# Mutating a minibinder against a bacterial cyclic nucleotide-binding domain

The site on this bacterial cyclic nucleotide-binding domain-containing protein poses a mixed chemical problem. Its helices expose leucines, valines and alanines, while an adjoining loop sets greasy side chains beside acidic ones. A binder has to cover the nonpolar surface without stranding polar groups away from water or a partner.

Target sequence: MSTNENQLPAQGFLASLADHEREALHRLGEELSFGEAEPVIQEGTSQDHLYVLLKGRCKVLQKHVAPAVTAWLEEGDSFGEVNLFDLEQQGASASVQGAENIVVWRIDRNSLNTFIASHPDASLRLVVGLATLLSKRLRSVNEHVKKMSVWTRS

Starting minibinder, 70 residues: EVVIRVNDRRAIRIFLYLLRLAYLAARRSDSSSFRFRRAERRDDDNDTITIHLEWRDNNGRYSARFIIVL

Modelled complex:
Amino acid sequence: MSTNENQLPAQGFLASLADHEREALHRLGEELSFGEAEPVIQEGTSQDHLYVLLKGRCKVLQKHVAPAVTAWLEEGDSFGEVNLFDLEQQGASASVQGAENIVVWRIDRNSLNTFIASHPDASLRLVVGLATLLSKRLRSVNEHVKKMSVWTRS
Amino acid sequence: EVVIRVNDRRAIRIFLYLLRLAYLAARRSDSSSFRFRRAERRDDDNDTITIHLEWRDNNGRYSARFIIVL
Repeated sequence: MSTNENQLPAQGFLASLADHEREALHRLGEELSFGEAEPVIQEGTSQDHLYVLLKGRCKVLQKHVAPAVTAWLEEGDSFGEVNLFDLEQQGASASVQGAENIVVWRIDRNSLNTFIASHPDASLRLVVGLATLLSKRLRSVNEHVKKMSVWTRS
Repeated sequence: EVVIRVNDRRAIRIFLYLLRLAYLAARRSDSSSFRFRRAERRDDDNDTITIHLEWRDNNGRYSARFIIVL
């Protein structure tokens, strides 16, 4: 049995990495399967991984808002980056669960640091991709920056 | 060149963490030249800090510019 039945997609924060760099990164994380409605991330709990959805769809839920489903995630989307990189965040701000049977890939901080040590040139490109993803995902920041967002690529 | 504007304290904390990761990567690269420049700009409406990163590897030249609105 192969240790790696799926590939990390060349999209999102991974778009700037070459095939062999994504393979190396993939080996430093792990693939997990979840059933329908099984939580991948539960609101309020400690969360220390970055995830990429490899197969299936996920929904994002917050228990004190209506409607409770606040977003959908499709194959190739990433999640969990805000909590991973904000060391002052006390717990997950939303739950993520499968809308069907899903496969995700995840990586923790220590393994990401290992990638940086072994692939420093790729990591510089990866960090720019993560910063770009961050600017898209932090809605309160994006609402203020939207008035000035014409400058994100100049 | 990529320009990303960040004006939230949480976003700033995350950006600084990402900048630290870039610094660690640059320290370990034998083949890249990595340059970091910080410039502060003030005007009546906004104070900004621009952080400019430049580096080069076997794939080409890269730059990134981050604008932090205070």

The binder lays its helix across the target's loop, around F85, and the neighbouring helices, while its strands cover the stretch from target L124 to S135. Each design is made from the current lead and compared with it. All structures and binding changes come from a computational model that evaluates predicted interfaces, and none is measured.

## Design 1: R5N/F34H/Y62L

These mutations all fall in the binder's strands. R5 has no consistent partner, F34 rests against target L124, and Y62 lies against target R125. With R5N/F34H/Y62L, the binder likely ranks below the starting design, which remains the lead.

The model cannot place this variant reliably. Making F34 more polar or removing the Y62 ring could weaken the strands' contacts, but the mutations cannot be judged separately.

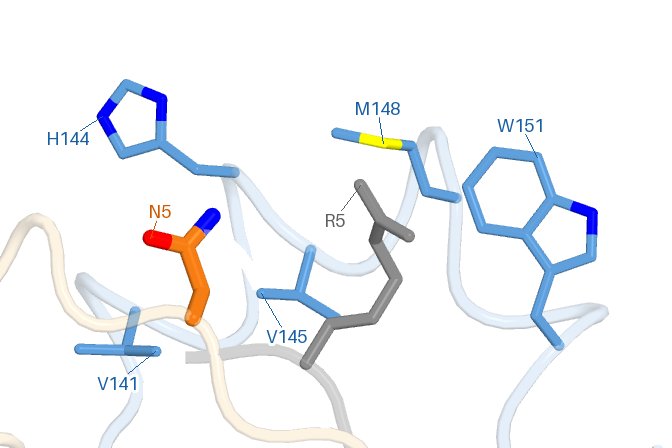
R5N, overlaid on the earlier design's pose near target V141, H144, V145, M148 and W151, with the old side chain gray, the new one orange and target residues blue. Throughout, dashed lines are the polar contacts of just the one model drawn; some don't hold up in repeat predictions, and the text doesn't count them.

## Design 2: F66L

Binder F66, in the fourth strand, touches target A131. The predicted call on F66L is essentially no change in binding, so the lead stays.

Leucine makes no lasting contact, and binder I14 loses touch with target V82. The ring's contact with A131 appears to contribute little.

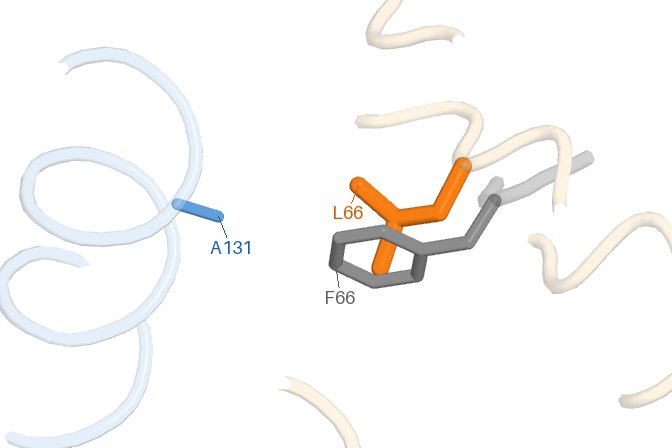
F66L beside target A131.

## Design 3: F15V

F15, on the binder's helix, only grazes target L134. Predicted binding after F15V is much stronger, and this design becomes the current lead.

Valine also just brushes L134, while binder A64 gains a contact with target V128. Removing a bulky ring may let the binder settle more comfortably, though the contacts alone do not explain so large a gain.

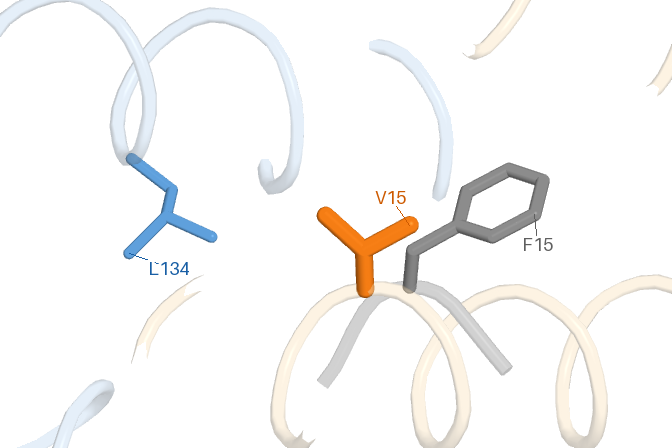
F15V beside target L134.

## Design 4: I14L

Binder I14 sits on the helix, among target V82, F85, D86 and L134. In the I14L variant, the binder's modelled hold is much weaker, and the mutation is dropped.

No dependable pose emerges. Leucine matches isoleucine in size and greasiness but branches one carbon farther from the backbone, so this recess probably selects for shape.

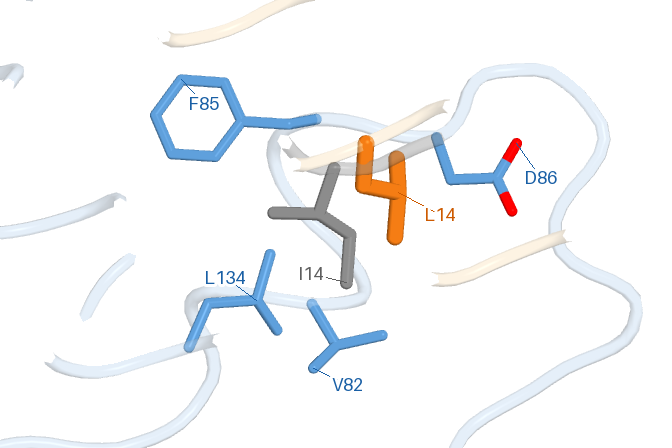
I14L among target V82, F85, D86 and L134.

## Design 5: V2L/R10A/I14L

Here I14L is combined with mutations at V2, a first-strand residue touching target V128, and R10, a helix residue that contacts target V82 and forms a salt bridge with D86. This binder likely ranks far below the current lead.

Its placement is again uncertain. Alanine cannot keep the salt bridge, but I14L alone already produces a large predicted loss, so we learn little about V2L or R10A.

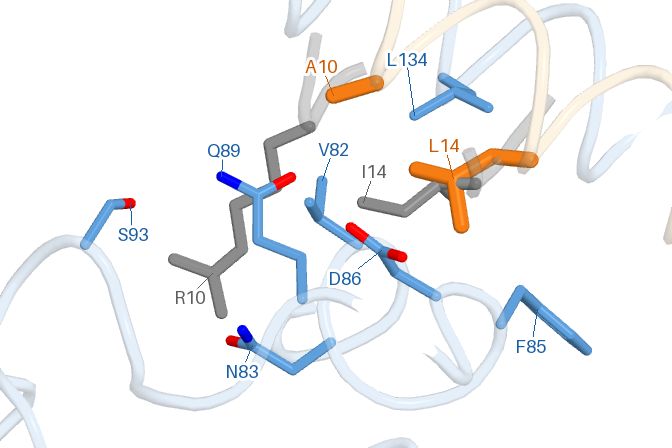
I14L and R10A with target V82, N83, F85, D86, Q89, S93 and L134.

## Design 6: A11E

A11, early in the binder's helix, lies against target L138. The prediction for A11E is a sharp reduction in binding, leaving the lead unchanged.

Glutamate still touches L138. The likely cost is bringing a larger, charged group against a leucine, which cannot replace the water that a carboxylate gives up.

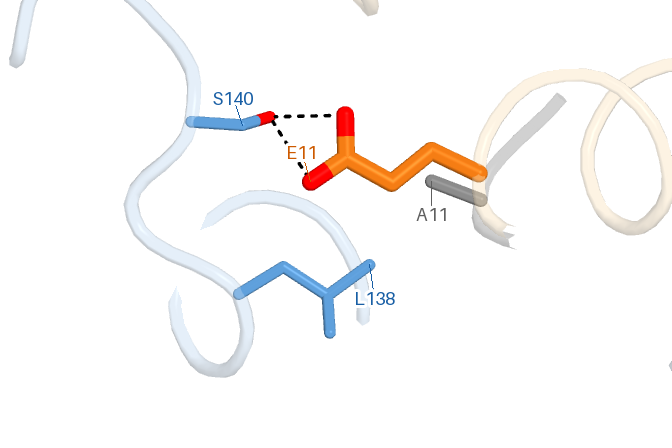
A11E near target L138 and S140.

## Design 7: R13K

From the binder's helix, R13 forms salt bridges with target D86 and E88. Computed binding after R13K is much weaker, and arginine stays.

Lysine keeps E88 but loses D86. The pose shifts, with binder L18 and L21 gaining target V127 while V2, I4 and L21 lose V128, A131 and I116, respectively. Charge alone is evidently insufficient, and arginine's longer reach and broad hydrogen-bonding head may suit this acidic loop better.

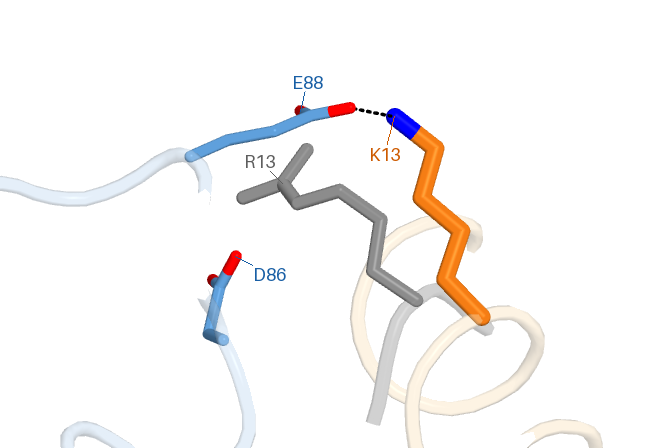
R13K with target D86 and E88.

## Design 8: R13K/L18W/A25L

R13K now accompanies two enlargements along the helix. Binder L18 touches target F85, L130 and A131, and A25 touches P120 and L124. This variant's hold is predicted to be much weaker, so none of the mutations is kept.

In a shifted pose, W18 adds target V127, L25 trades P120 for I116 and S123, and K13 again pairs only with E88. The extra nonpolar contacts do not rescue R13K, whose presence obscures whether the larger residues help or harm.

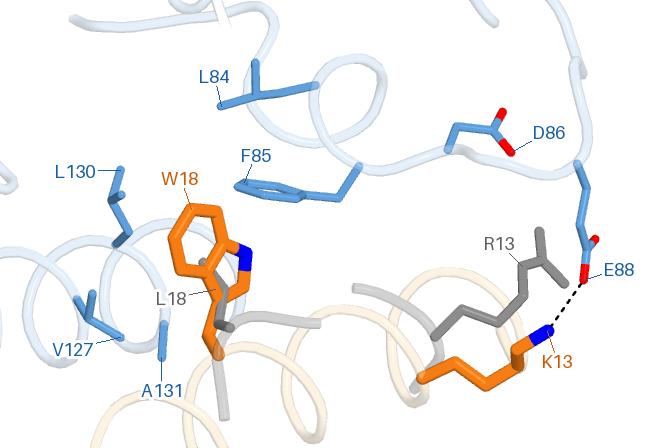
L18W and R13K with target L84, F85, D86, E88, V127, L130 and A131.

## Design 9: A26N

A26, late in the binder's helix, has only a glancing contact with target L124. With A26N, the binder likely ranks alongside the current lead, which is retained.

Asparagine hydrogen-bonds to target S123 and the P120 backbone, and touches P120 and L124. The pose moves, creating some contacts and breaking others, including binder L18's with target A131. New hydrogen bonds may merely repay the cost of taking an amide out of water.

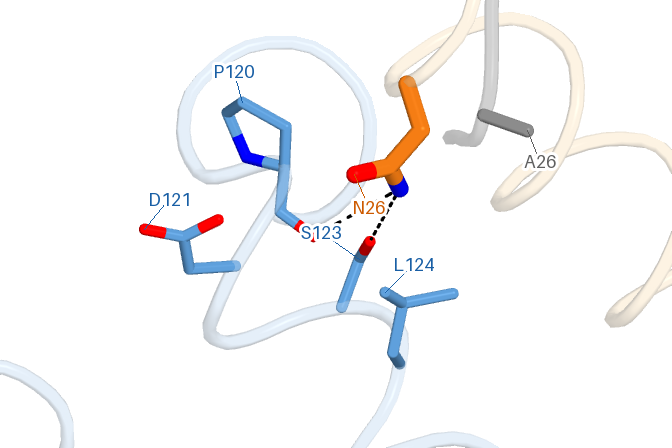
A26N near target P120, D121, S123 and L124.

## Design 10: Y17F

Y17, midway along the binder's helix, lies against target F85 and L87 and hydrogen-bonds to R109. The predicted call on Y17F is a large loss of binding, and tyrosine stays.

Phenylalanine preserves the ring contacts, and binder L18 gains target V127, but the hydrogen bond disappears. Since only the hydroxyl is removed, that group probably helps anchor the helix.

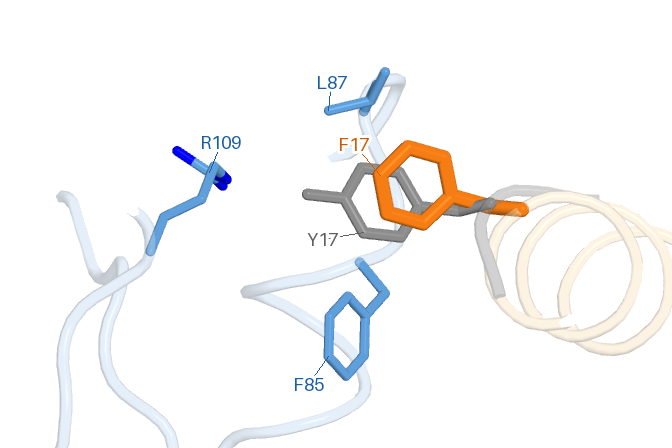
Y17F with target F85, L87 and R109.

## Design 11: Y62V

Binder Y62, in the fourth strand, rests against target R125. Binding after Y62V is expected to be much weaker, so the lead stands.

The model finds no convincing arrangement for the complex. An aromatic face can lie along an arginine in a way that valine cannot. This reading also fits the loss in design 1, where leucine occupied the position, though other mutations came with it.

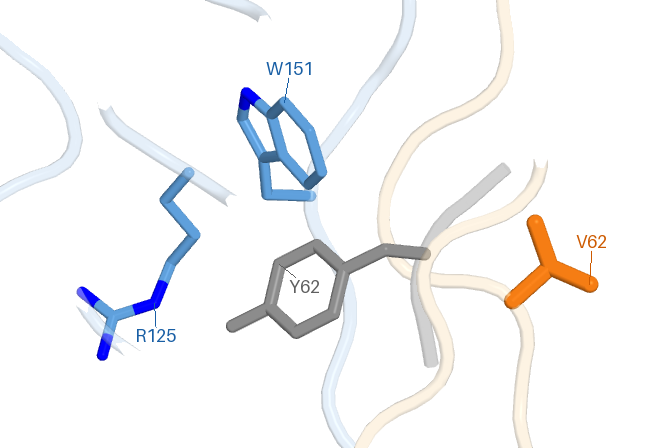
Y62V, overlaid on the earlier design's pose, with target R125 and W151.

## Design 12: V2I/N7Q/A22N

Binder V2 touches target V128, loop residue N7 has no regular partner, and helix residue A22 skims target L124 and V127. In the V2I/N7Q/A22N variant, the predicted hold is much weaker, and the set is discarded.

The pose is too uncertain to interpret. An amide at position 22 may suit its greasy neighbours poorly, but no design isolates any of these mutations.

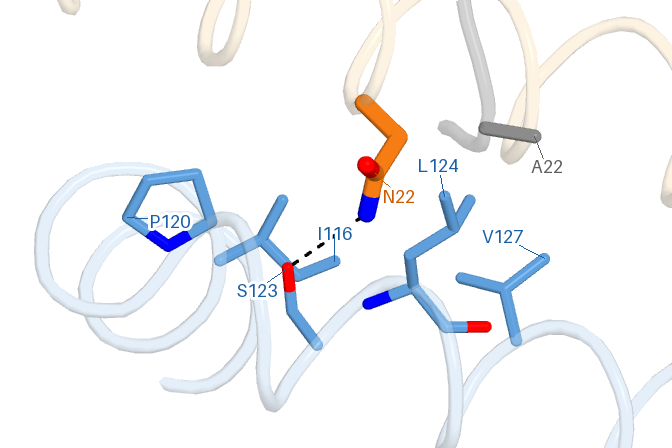
A22N near target I116, P120, S123, L124 and V127.

## Design 13: V6L

V6, in the binder's first strand, makes no sustained contact with the target. With V6L, the binder likely ranks above the current lead, and it takes over, carrying F15V with it.

Leucine reaches target S135. As the pose shifts, binder I4 gains V128 and N7 hydrogen-bonds to the S140 backbone, so the longer side chain may seat this strand better. Binder R13 loses its salt bridge to D86 despite the predicted gain, a warning against blaming the R13K result on that bridge alone.

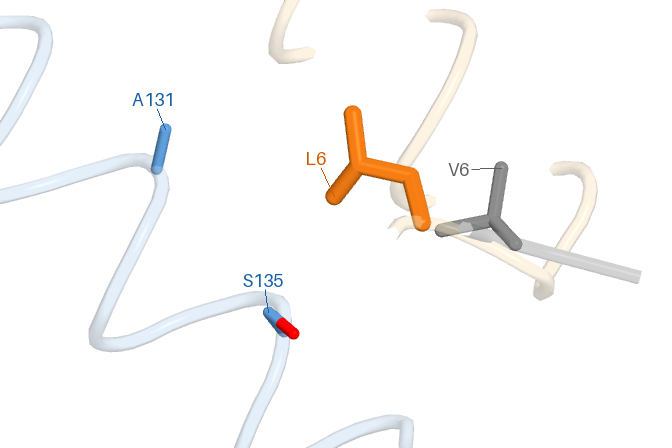
V6L near target A131 and S135.

## Design 14: A11E

In the new lead, binder A11 still lies against target L138. The predicted call on A11E in this background is a steep drop in binding, and alanine is kept.

Glutamate maintains the L138 contact. Binder W55 and A64 gain target V128, but the recently acquired contacts of I4, L6 and N7 vanish. A similar outcome in both backgrounds supports the inference that this spot suits a small, uncharged residue.

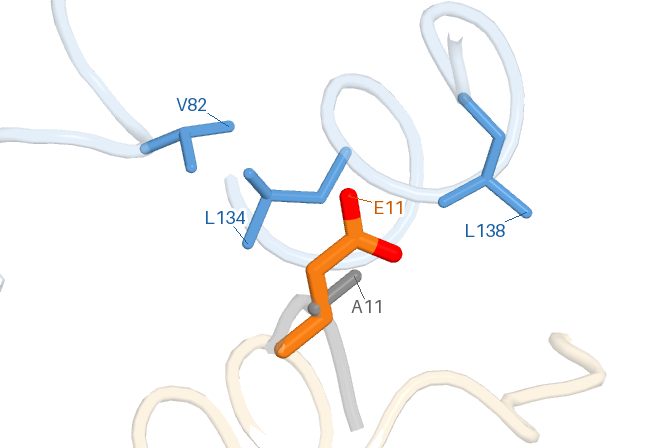
A11E with target V82, L134 and L138.

## Design 15: H52Y

Binder H52, in the third strand, has no persistent target contact. Modelled binding after H52Y is about the same, and the lead is unchanged.

Tyrosine finds no partner either, although binder W55 gains target V128. The position probably lies outside the working interface.

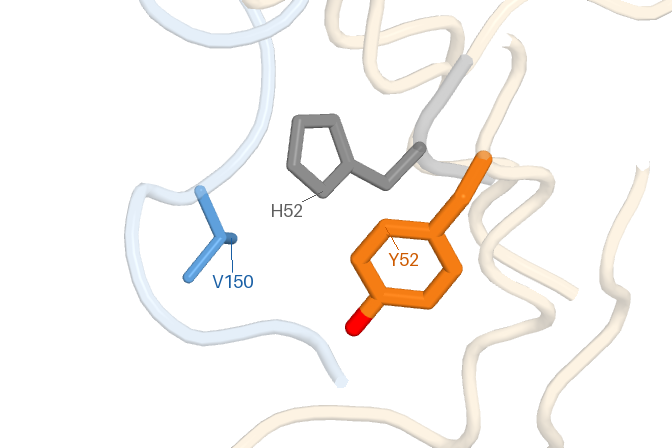
H52Y shown with target V150.

## Design 16: R5V/L21E/R37A

Binder R5 hydrogen-bonds through its backbone to target S135, helix residue L21 touches N113 and I116, and second-strand R37 has no stable contact. In the R5V/L21E/R37A variant, the predicted hold is stronger, and all three mutations are carried forward.

V5 retains the backbone bond, E21 only brushes I116, and A37 remains unengaged. Binder L18, A25 and W55 lose contacts with target L130, A117 and R125, respectively, so the contacts do not explain the gain. Valine's preference for strands or the reduced positive charge might contribute, but no single mutation can take the credit.

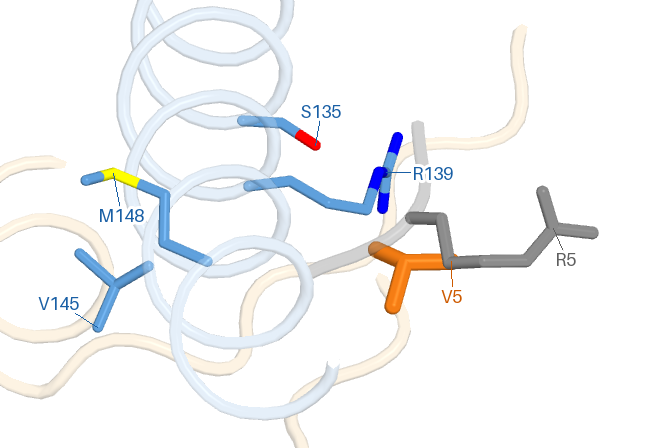
R5V with target S135, R139, V145 and M148.

## The final design

The best design overall carries R5V/V6L/F15V/L21E/R37A. It is predicted to bind far better than the start, and its modelled interface is confident.

Final sequence: EVVIVLNDRRAIRIVLYLLREAYLAARRSDSSSFRFARAERRDDDNDTITIHLEWRDNNGRYSARFIIVL

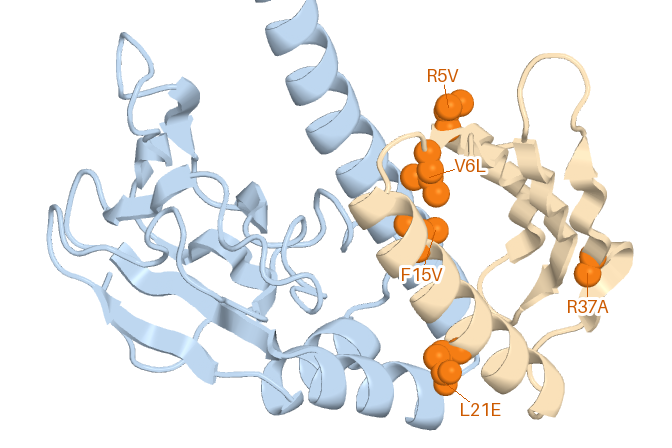
The whole final complex, with the target pale blue, the binder pale orange and side chains that differ from the start as orange spheres.

## What this target wants

The predictions favor a closely fitted nonpolar face on the binder's helix: isoleucine at 14 against target F85 and L134, alanine at 11 against L138, and valine over phenylalanine at 15. Binder L18, L19, A22 and A25 extend this face toward target V127 and P120, though none is tested alone.

Beside the target's loop, the model prefers arginine at binder position 13, paired with E88, and tyrosine at 17, whose hydrogen bond goes to N113 in the final pose. On the strands, it favors leucine at 6 against S135 and tyrosine at 62 against R125, with binder V2, I4, F34 and W55 covering the target's nonpolar helix surface.

The predictions argue against glutamate at 11, valine at 62 and the seemingly conservative I14L, R13K and Y17F. Positions 26, 52 and 66 tolerate the mutations tried, with no clear predicted benefit.